An isoleucine on an exposed β-strand marked the binding site on the target, enoyl-CoA hydratase from Agaricomycotina. It offered both its backbone and its side chain to the starting design, a 63-residue minibinder that paired with this strand and rested against the neighboring helices.

Target: MLCDILLCTSTATFSQPEITLGIIPGSGGTQRLTHLIGKARAMDMVLTGRRITGIQAAEWGLASRCVEEGKSVVEEAVKLGDTIAGFGRIAVQAGKEAVNGAMDLPLEQGLRLERRLFHQLFATQDQKEGMAAFSEKRKASWTDR

Starting design: SRARTIATLERLLARYERGEPEQDGVIPLDEDDPNPVAVMPVAADPREGEAEVRALLARLRAA

Modelled complex:
Amino acid sequence: MLCDILLCTSTATFSQPEITLGIIPGSGGTQRLTHLIGKARAMDMVLTGRRITGIQAAEWGLASRCVEEGKSVVEEAVKLGDTIAGFGRIAVQAGKEAVNGAMDLPLEQGLRLERRLFHQLFATQDQKEGMAAFSEKRKASWTDR
Amino acid sequence: SRARTIATLERLLARYERGEPEQDGVIPLDEDDPNPVAVMPVAADPREGEAEVRALLARLRAA
């Protein structure tokens, strides 16, 4: 399962233990891990099966955050989700698409994607304002875009 | 808000009760979004997730 934001407790552990069984991770565990934490750290984990802590995972970029000791990781994840849900869905999805593009595309193509998404968001705002003003029989309040 | 948090936790609990916690440990932010932001909580013991959701719901409903 691929997630966009991972929160963990300091006591959580992460590992790729398959080497101890004479095999390697088969579900993308060598590839996604390396993209997130770099070759040196990934090689150490894959070839030894060692565990790392939630603190290390957050420091290394495998986890987005390690929650403060004593806090519920579920409660913090729901609070984070509520924060995101309070923003416009189109902007949130564009931001997610742009960040994901940086992992999958060469920089130049990623920048083209970012620019396209940015301009699409402003066109959408103007169209919504235009329809609202028309329906309310008032002057539209356009942004400078 | 507290009401939105309760609703989200109720949806998450329903996913646990369906017996697919590995696939749907992700917080269900928006049912209508075909590609929602996947926020995943990870603890030392993955079995503690359902119990923590129940405890948090009980606390929020009592307040």
């Amino acid at each position: 399962m691929l997630c966009d934001i991972l929160l963990c407790t300091s006591t959580a552990t992460f590992s790729q233990p398959e080497i101890t069984l004479g095999i390697i991770p088969g579900s993308g565990g060598t590839q996604r891990l390396t993209h997130l934490i770099g070759k040196a750290r990934a090689m150490d984990m894959v070839l030894t099966g060692r565990r790392i802590t939630g603190i290390q995972a957050a420091e290394w970029g495998l986890a987005s955050r390690c929650v403060e000791e004593g806090k519920s990781v579920v409660e913090e994840a729901v609070k984070l989700g509520d924060t995101i849900a309070g923003f416009g869905r189109i902007a949130v999805q564009a931001g997610k698409e742009a960040v994901n593009g940086a992992m999958d595309l060469p920089l130049e193509q990623g920048l083209r994607l970012e620019r396209r998404l940015f301009h699409q968001l402003f066109a959408t705002q103007d169209q919504k304002e235009g329809m609202a003003a028309f329906s309310e029989k008032r002057k539209a309040s356009w942004t400078d875009r | 808000s507290r009401a939105r948090t309760i609703a989200t936790l109720e949806r998450l609990l329903a996913r646990y009760e369906r017996g697919e916690p590995e696939q749907d440990g992700v917080i269900p932010l928006d049912e209508d979004d075909p590609n929602p932001v996947a926020v995943m909580p990870v603890a030392a013991d993955p079995r503690e997730g359902e119990a923590e959701v129940r405890a948090l719901l009980a606390r929020l409903r009592a307040a």

All structures and outcomes described here were computed, and none was measured. Each trial mutated the reference, the best binder so far, and was compared with it.

## Trial 1: E52P

Glu52, in the binder's second helix, hydrogen-bonded to target Ser72 and lay against Val74. Proline here was predicted to be deleterious, and the variant could not be placed reliably on the target. Proline cannot make that hydrogen bond and probably also disturbed the helix.

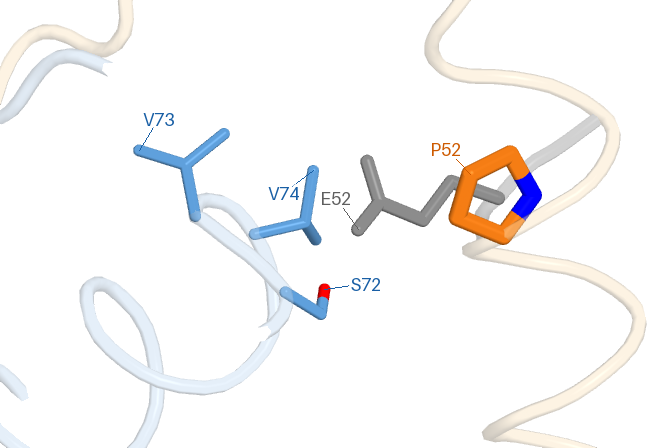
E52P overlaid on the reference pose, with the old side chain gray, the new one orange and target Ser72, Val73 and Val74 blue. Each close-up shows one of several predicted models, with close polar atoms joined by dashes; the text counts only contacts that most of the models share.

## Trial 2: R4N/V42I/E52R

Binder Arg4 grazed target Asp82, Val42 on the pairing strand touched target Leu6, Cys8 and Phe14, and Glu52 bonded to target Ser72. The combination was predicted to diminish binding. No dependable complex emerged, though crowding at position 42 or charge reversal at 52 may have contributed.

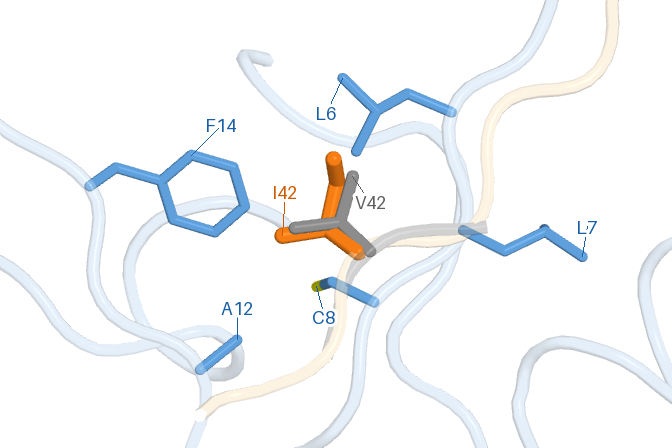
V42I beside target Leu6, Cys8 and Phe14.

## Trial 3: V26A/P36Q/V42H

Binder Val26 had no steady partner, the Pro36 backbone bonded to target Lys96, and Val42 occupied the patch around target Phe14. These mutations were predicted to be deleterious and left the binding mode uncertain. Polar histidine may have suited that hydrophobic patch poorly.

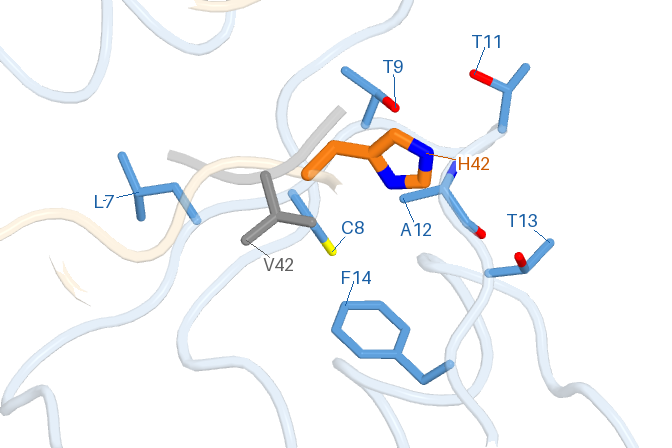
V42H overlaid on the reference pose, near target Cys8, Thr9 and Phe14.

## Trial 4: E52K

This mutation reversed the charge of binder Glu52, the partner of target Ser72 and Val74. It was predicted to diminish binding greatly, and no trustworthy contacts could be assigned. Since proline had also fared poorly, the glutamate's ability to accept a hydrogen bond probably mattered.

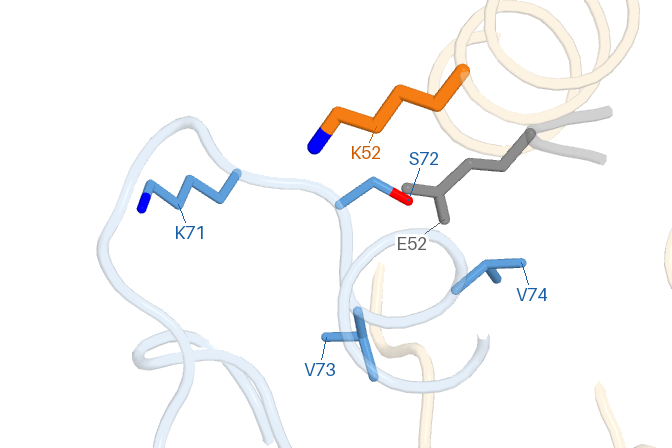
E52K near target Lys71, Ser72 and Val74.

## Trial 5: R4L/E22G/V37F

Binder Arg4 brushed target Asp82, Glu22 had no steady contact, and loop residue Val37 rested on target Asp4 and Ile84. Together the substitutions were predicted to be deleterious. With the pose unresolved, crowding by phenylalanine just before the pairing strand was only one possible cause.

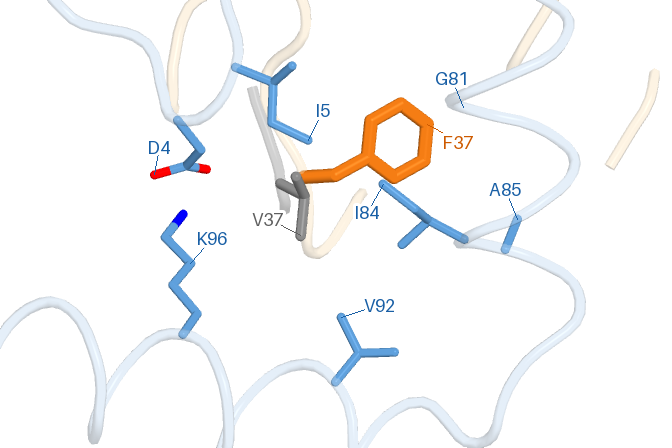
V37F among target Asp4, Ile84 and Lys96.

## Trial 6: T5K/P36K/L56R

Binder Thr5 touched target Val78 and bonded to Asp82, Pro36 bonded to target Lys96, and Leu56 leaned on target Glu75. The set was predicted to diminish binding and gave no reliable complex. Lost loop rigidity or repulsion from target Lys96 could have played a part.

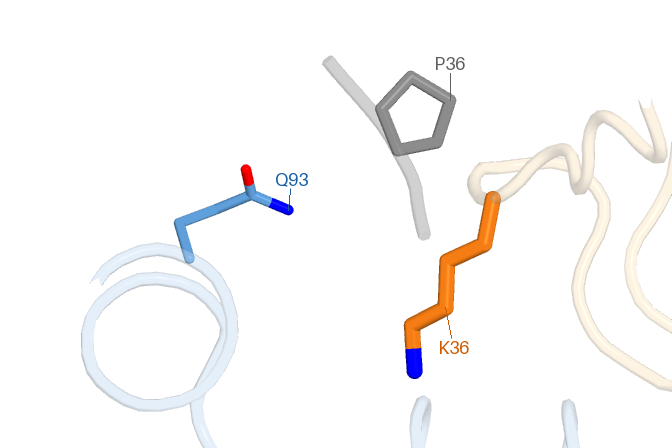
P36K overlaid on the reference pose, near target Gln93.

## Trial 7: L12F/A38V/A43I

Binder Ala38 touched target Cys3 and made backbone bonds to Asp4 and Ile5, whereas binder Leu12 and Ala43 had little or no contact. Enlarging all three was predicted to be deleterious. The placement became uncertain, perhaps because added bulk hindered strand pairing.

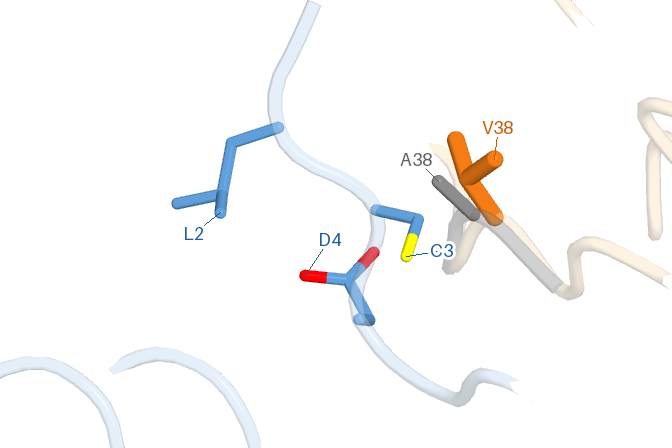
A38V beside target Leu2, Cys3 and Asp4.

## Trial 8: Q23P

Gln23 lay in a binder loop with no steady target contact. Proline was predicted to diminish binding, and no clear pose resulted. The contacts did not explain this, although proline may have restricted the loop's shape.

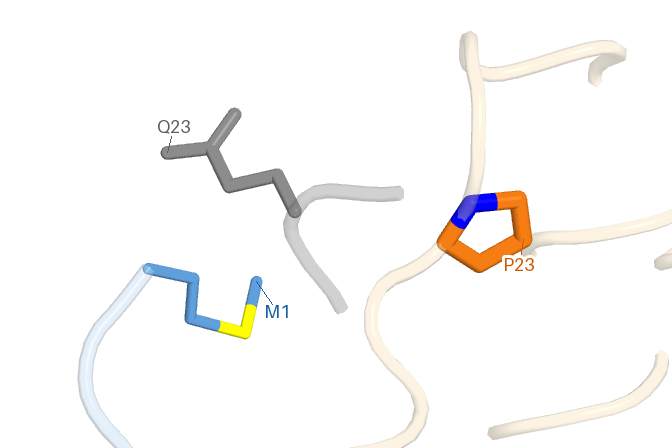
Q23P overlaid on the reference pose, near target Met1.

## Trial 9: D33F/A38F/M40F

Binder Asp33 lay against target Arg89, while Ala38 and Met40 paired with the target strand and touched its Cys3. The three phenylalanines were predicted to be deleterious. Their contacts could not be established, but the rings may have crowded the paired strands.

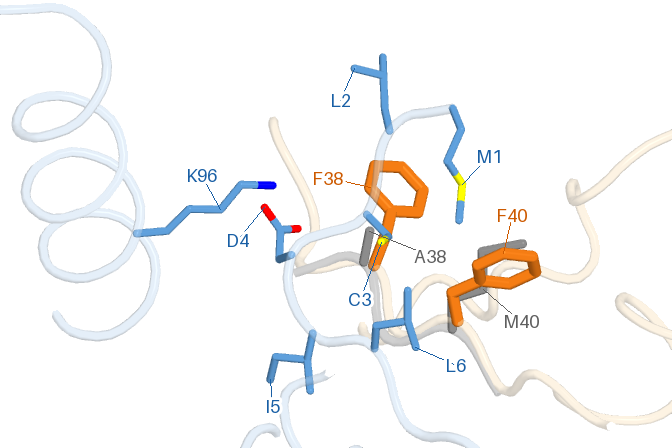
A38F and M40F near target Cys3, Asp4, Ile5 and Leu6.

## Trial 10: L9I/D33Q/E52K

Binder Leu9 grazed target Val74 and Val78, Asp33 touched target Arg89, and Glu52 bonded to target Ser72. The prediction was for diminished binding, without a dependable pose. E52K, already unfavorable alone, may have sufficed to cause this.

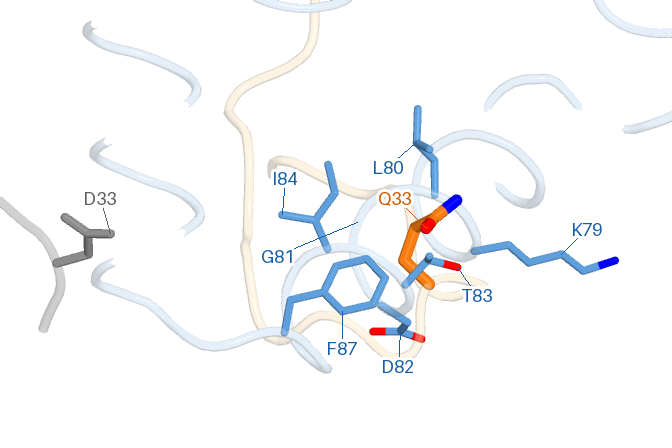
D33Q overlaid on the reference pose, with target Asp82, Ile84 and Phe87.

## Trial 11: P41Y

Pro41, within the binder's pairing strand, touched target Val73, Val74 and Ala77. Tyrosine was predicted to boost binding greatly, and this variant became the reference.

Tyr41 met the same three residues. Its ring probably covered this hydrophobic patch more fully, and removing proline may have relaxed the strand. Elsewhere, binder Arg4 gained a salt bridge to target Asp82, Leu29 reached target Ile84, and Val37 shifted from target Ile84 to Lys96. Binder Val39 and Val42 lost contact with target Ile5 and Cys8, respectively.

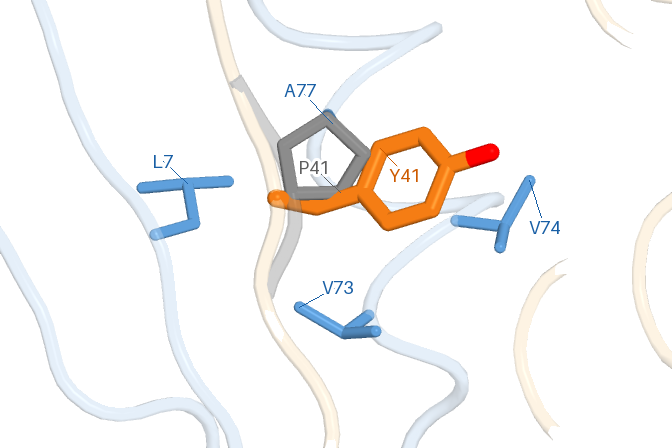
P41Y beside target Leu7, Val73, Val74 and Ala77.

## Trial 12: T5M/V39I/M40R

Thr5, in the binder's first helix, contacted target Val78 and Asp82. On the pairing strand, Val39 touched target Ala77 and Leu80, and Met40 touched target Cys3 and Leu6. The mutations were predicted to be beneficial, and all three joined P41Y in the reference.

Met5 traded a hydrogen bond for packing along target Val78, Lys79 and Asp82. Ile39 additionally reached target Ile5, while Arg40 kept methionine's contacts and backbone bonds. Binder Ser1 and Arg4 gained hydrogen bonds to target Asp82, and Arg4 also met Ala85, although binder Asn35 and Leu56 lost links to target Gln93 and Val74. Fuller hydrophobic packing was a plausible explanation, but no single mutation could be credited.

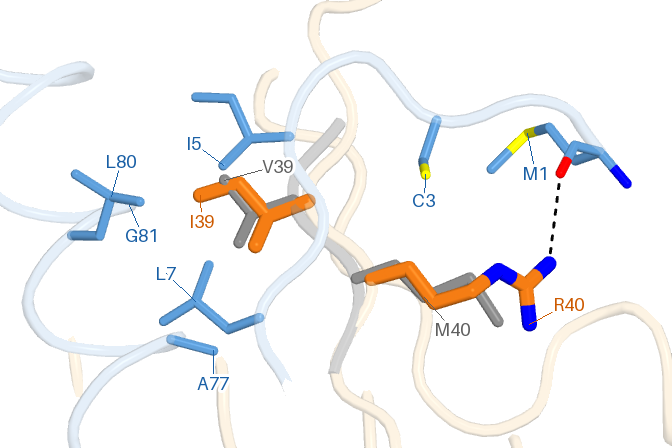
V39I and M40R with target Cys3, Ile5, Ala77 and Leu80.

## Trial 13: R4E

Binder Arg4 now formed a salt bridge with target Asp82, bonded to its backbone and touched Ala85. Glutamate was predicted to be deleterious. It lost these interactions and placed a negative charge near Asp82, probably causing repulsion. Binder Met5 also parted from target Lys79.

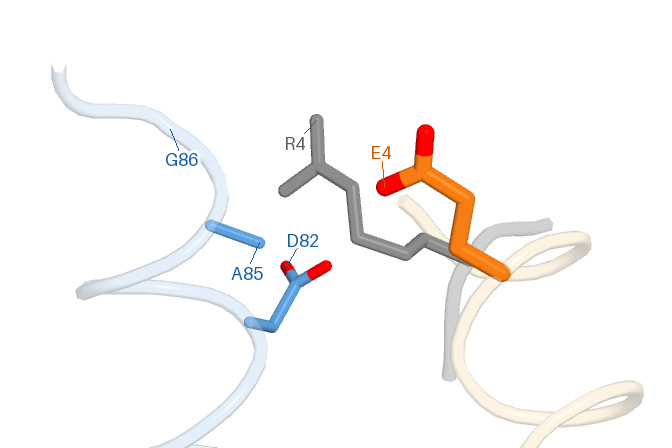
R4E near target Asp82, Ala85 and Gly86.

## Trial 14: G49D

Gly49, in the binder's second helix, only skimmed target Val74. Aspartate was predicted to be neutral and was not retained. It stayed just as peripheral, which may explain the tolerance, although binder Val53 lost contact with Val74.

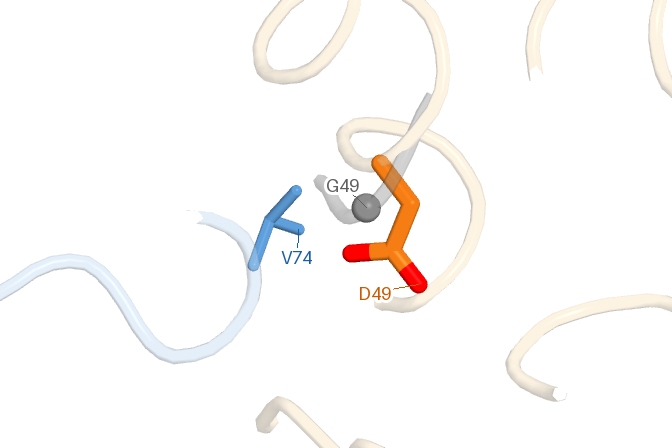
G49D near target Val74.

## Trial 15: V53L

One helical turn along, binder Val53 rested on target Val74. Leucine was predicted to diminish binding. It still touched Val74, but binder Arg4 and Thr8 lost packing against target Asp82 and Val78, suggesting that the longer side chain shifted the binder's seating.

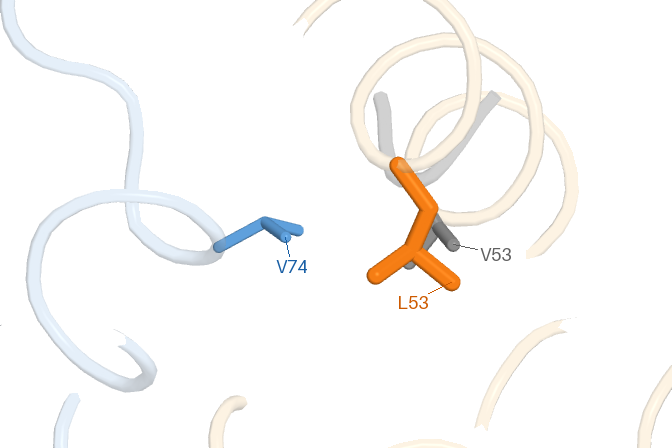
V53L beside target Val74.

## Trial 16: R4W

Tryptophan replaced binder Arg4, the partner of target Asp82 and Ala85. The exchange was predicted to be neutral, so arginine stayed. Trp4 lay across target Gly81, Asp82 and Ala85, binder Asp30 gained packing against target Arg89, and binder Thr8 left target Val78. Aromatic packing apparently offset the lost polar bonds, a compensation glutamate could not offer.

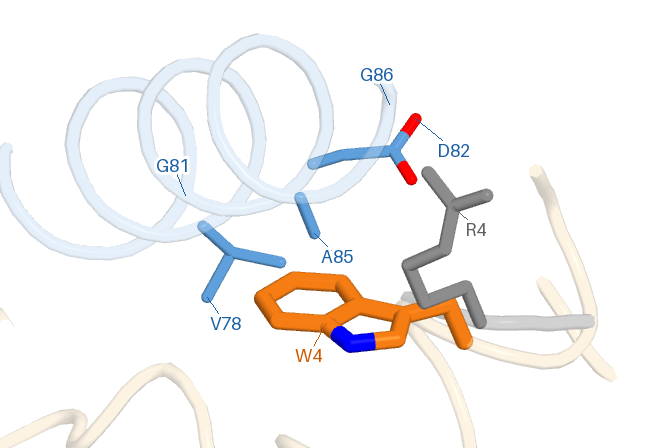
R4W with target Gly81, Asp82 and Ala85.

## Trial 17: L12Y/A38H/R59I

Binder Leu12 brushed target Val78, Ala38 paired with target Asp4 and Ile5, and Arg59 formed a salt bridge with target Glu75. The combination was predicted to be strongly deleterious, leaving no credible pose. Bulk at position 38 and loss of the salt bridge were both possible causes.

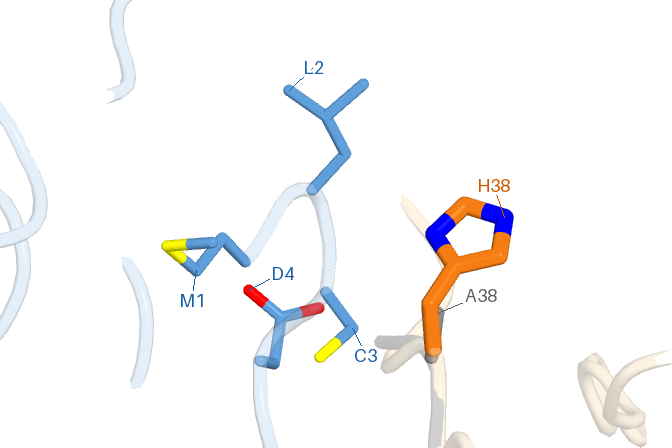
A38H near target Met1, Leu2, Cys3 and Asp4.

## Trial 18: A44L

Ala44, in the loop after the binder's pairing strand, touched target Thr11. Binding was predicted to diminish with leucine. Leu44 touched the same threonine and gained no partner, so the contacts left the result unexplained.

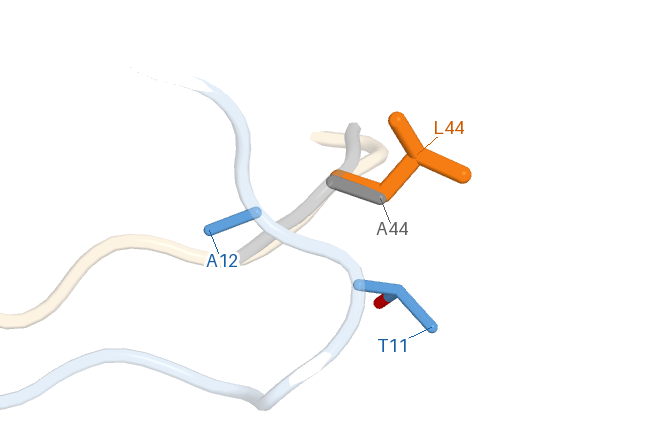
A44L beside target Thr11 and Ala12.

## What the target wants from a binder

The best design was the trial 12 variant, carrying T5M/V39I/M40R/P41Y. It was predicted to bind far better than the starting design, with a confidently modelled interface.

Final design: SRARMIATLERLLARYERGEPEQDGVIPLDEDDPNPVAIRYVAADPREGEAEVRALLARLRAA

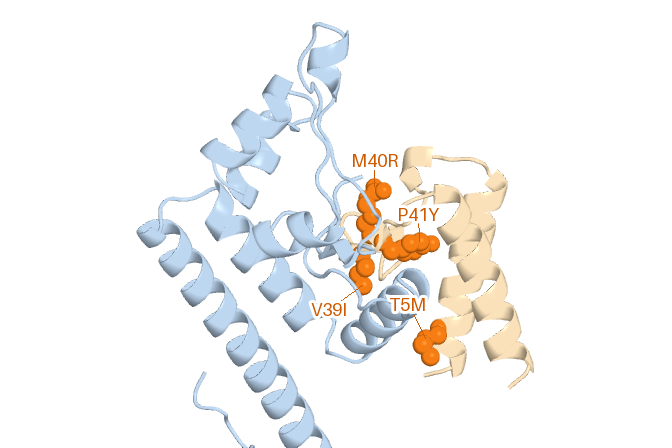
The final complex, with the target pale blue, the binder pale orange and the mutated side chains as orange spheres.

The predictions favored a binder strand, residues 38 to 42, paired by backbone hydrogen bonds with the target between Asp4 and Thr9. The clearest gain came from tyrosine at position 41, over target Val73, Val74 and Ala77. Methionine at 5, isoleucine at 39 and arginine at 40 were favored as a group. Around this core, the preferred binder kept Glu52 for target Ser72, a compact Val53 for target Val74, and salt bridges from Asp30 and Arg59 to target Arg89 and Glu75. Position 4 accepted either arginine or tryptophan against target Asp82.

The predictions disfavored glutamate at binder position 4, lysine or proline at 52, proline at 23, and leucine at 44 or 53. They also leaned toward keeping Ala38 and Val42 small, although larger residues there were tested only alongside other mutations.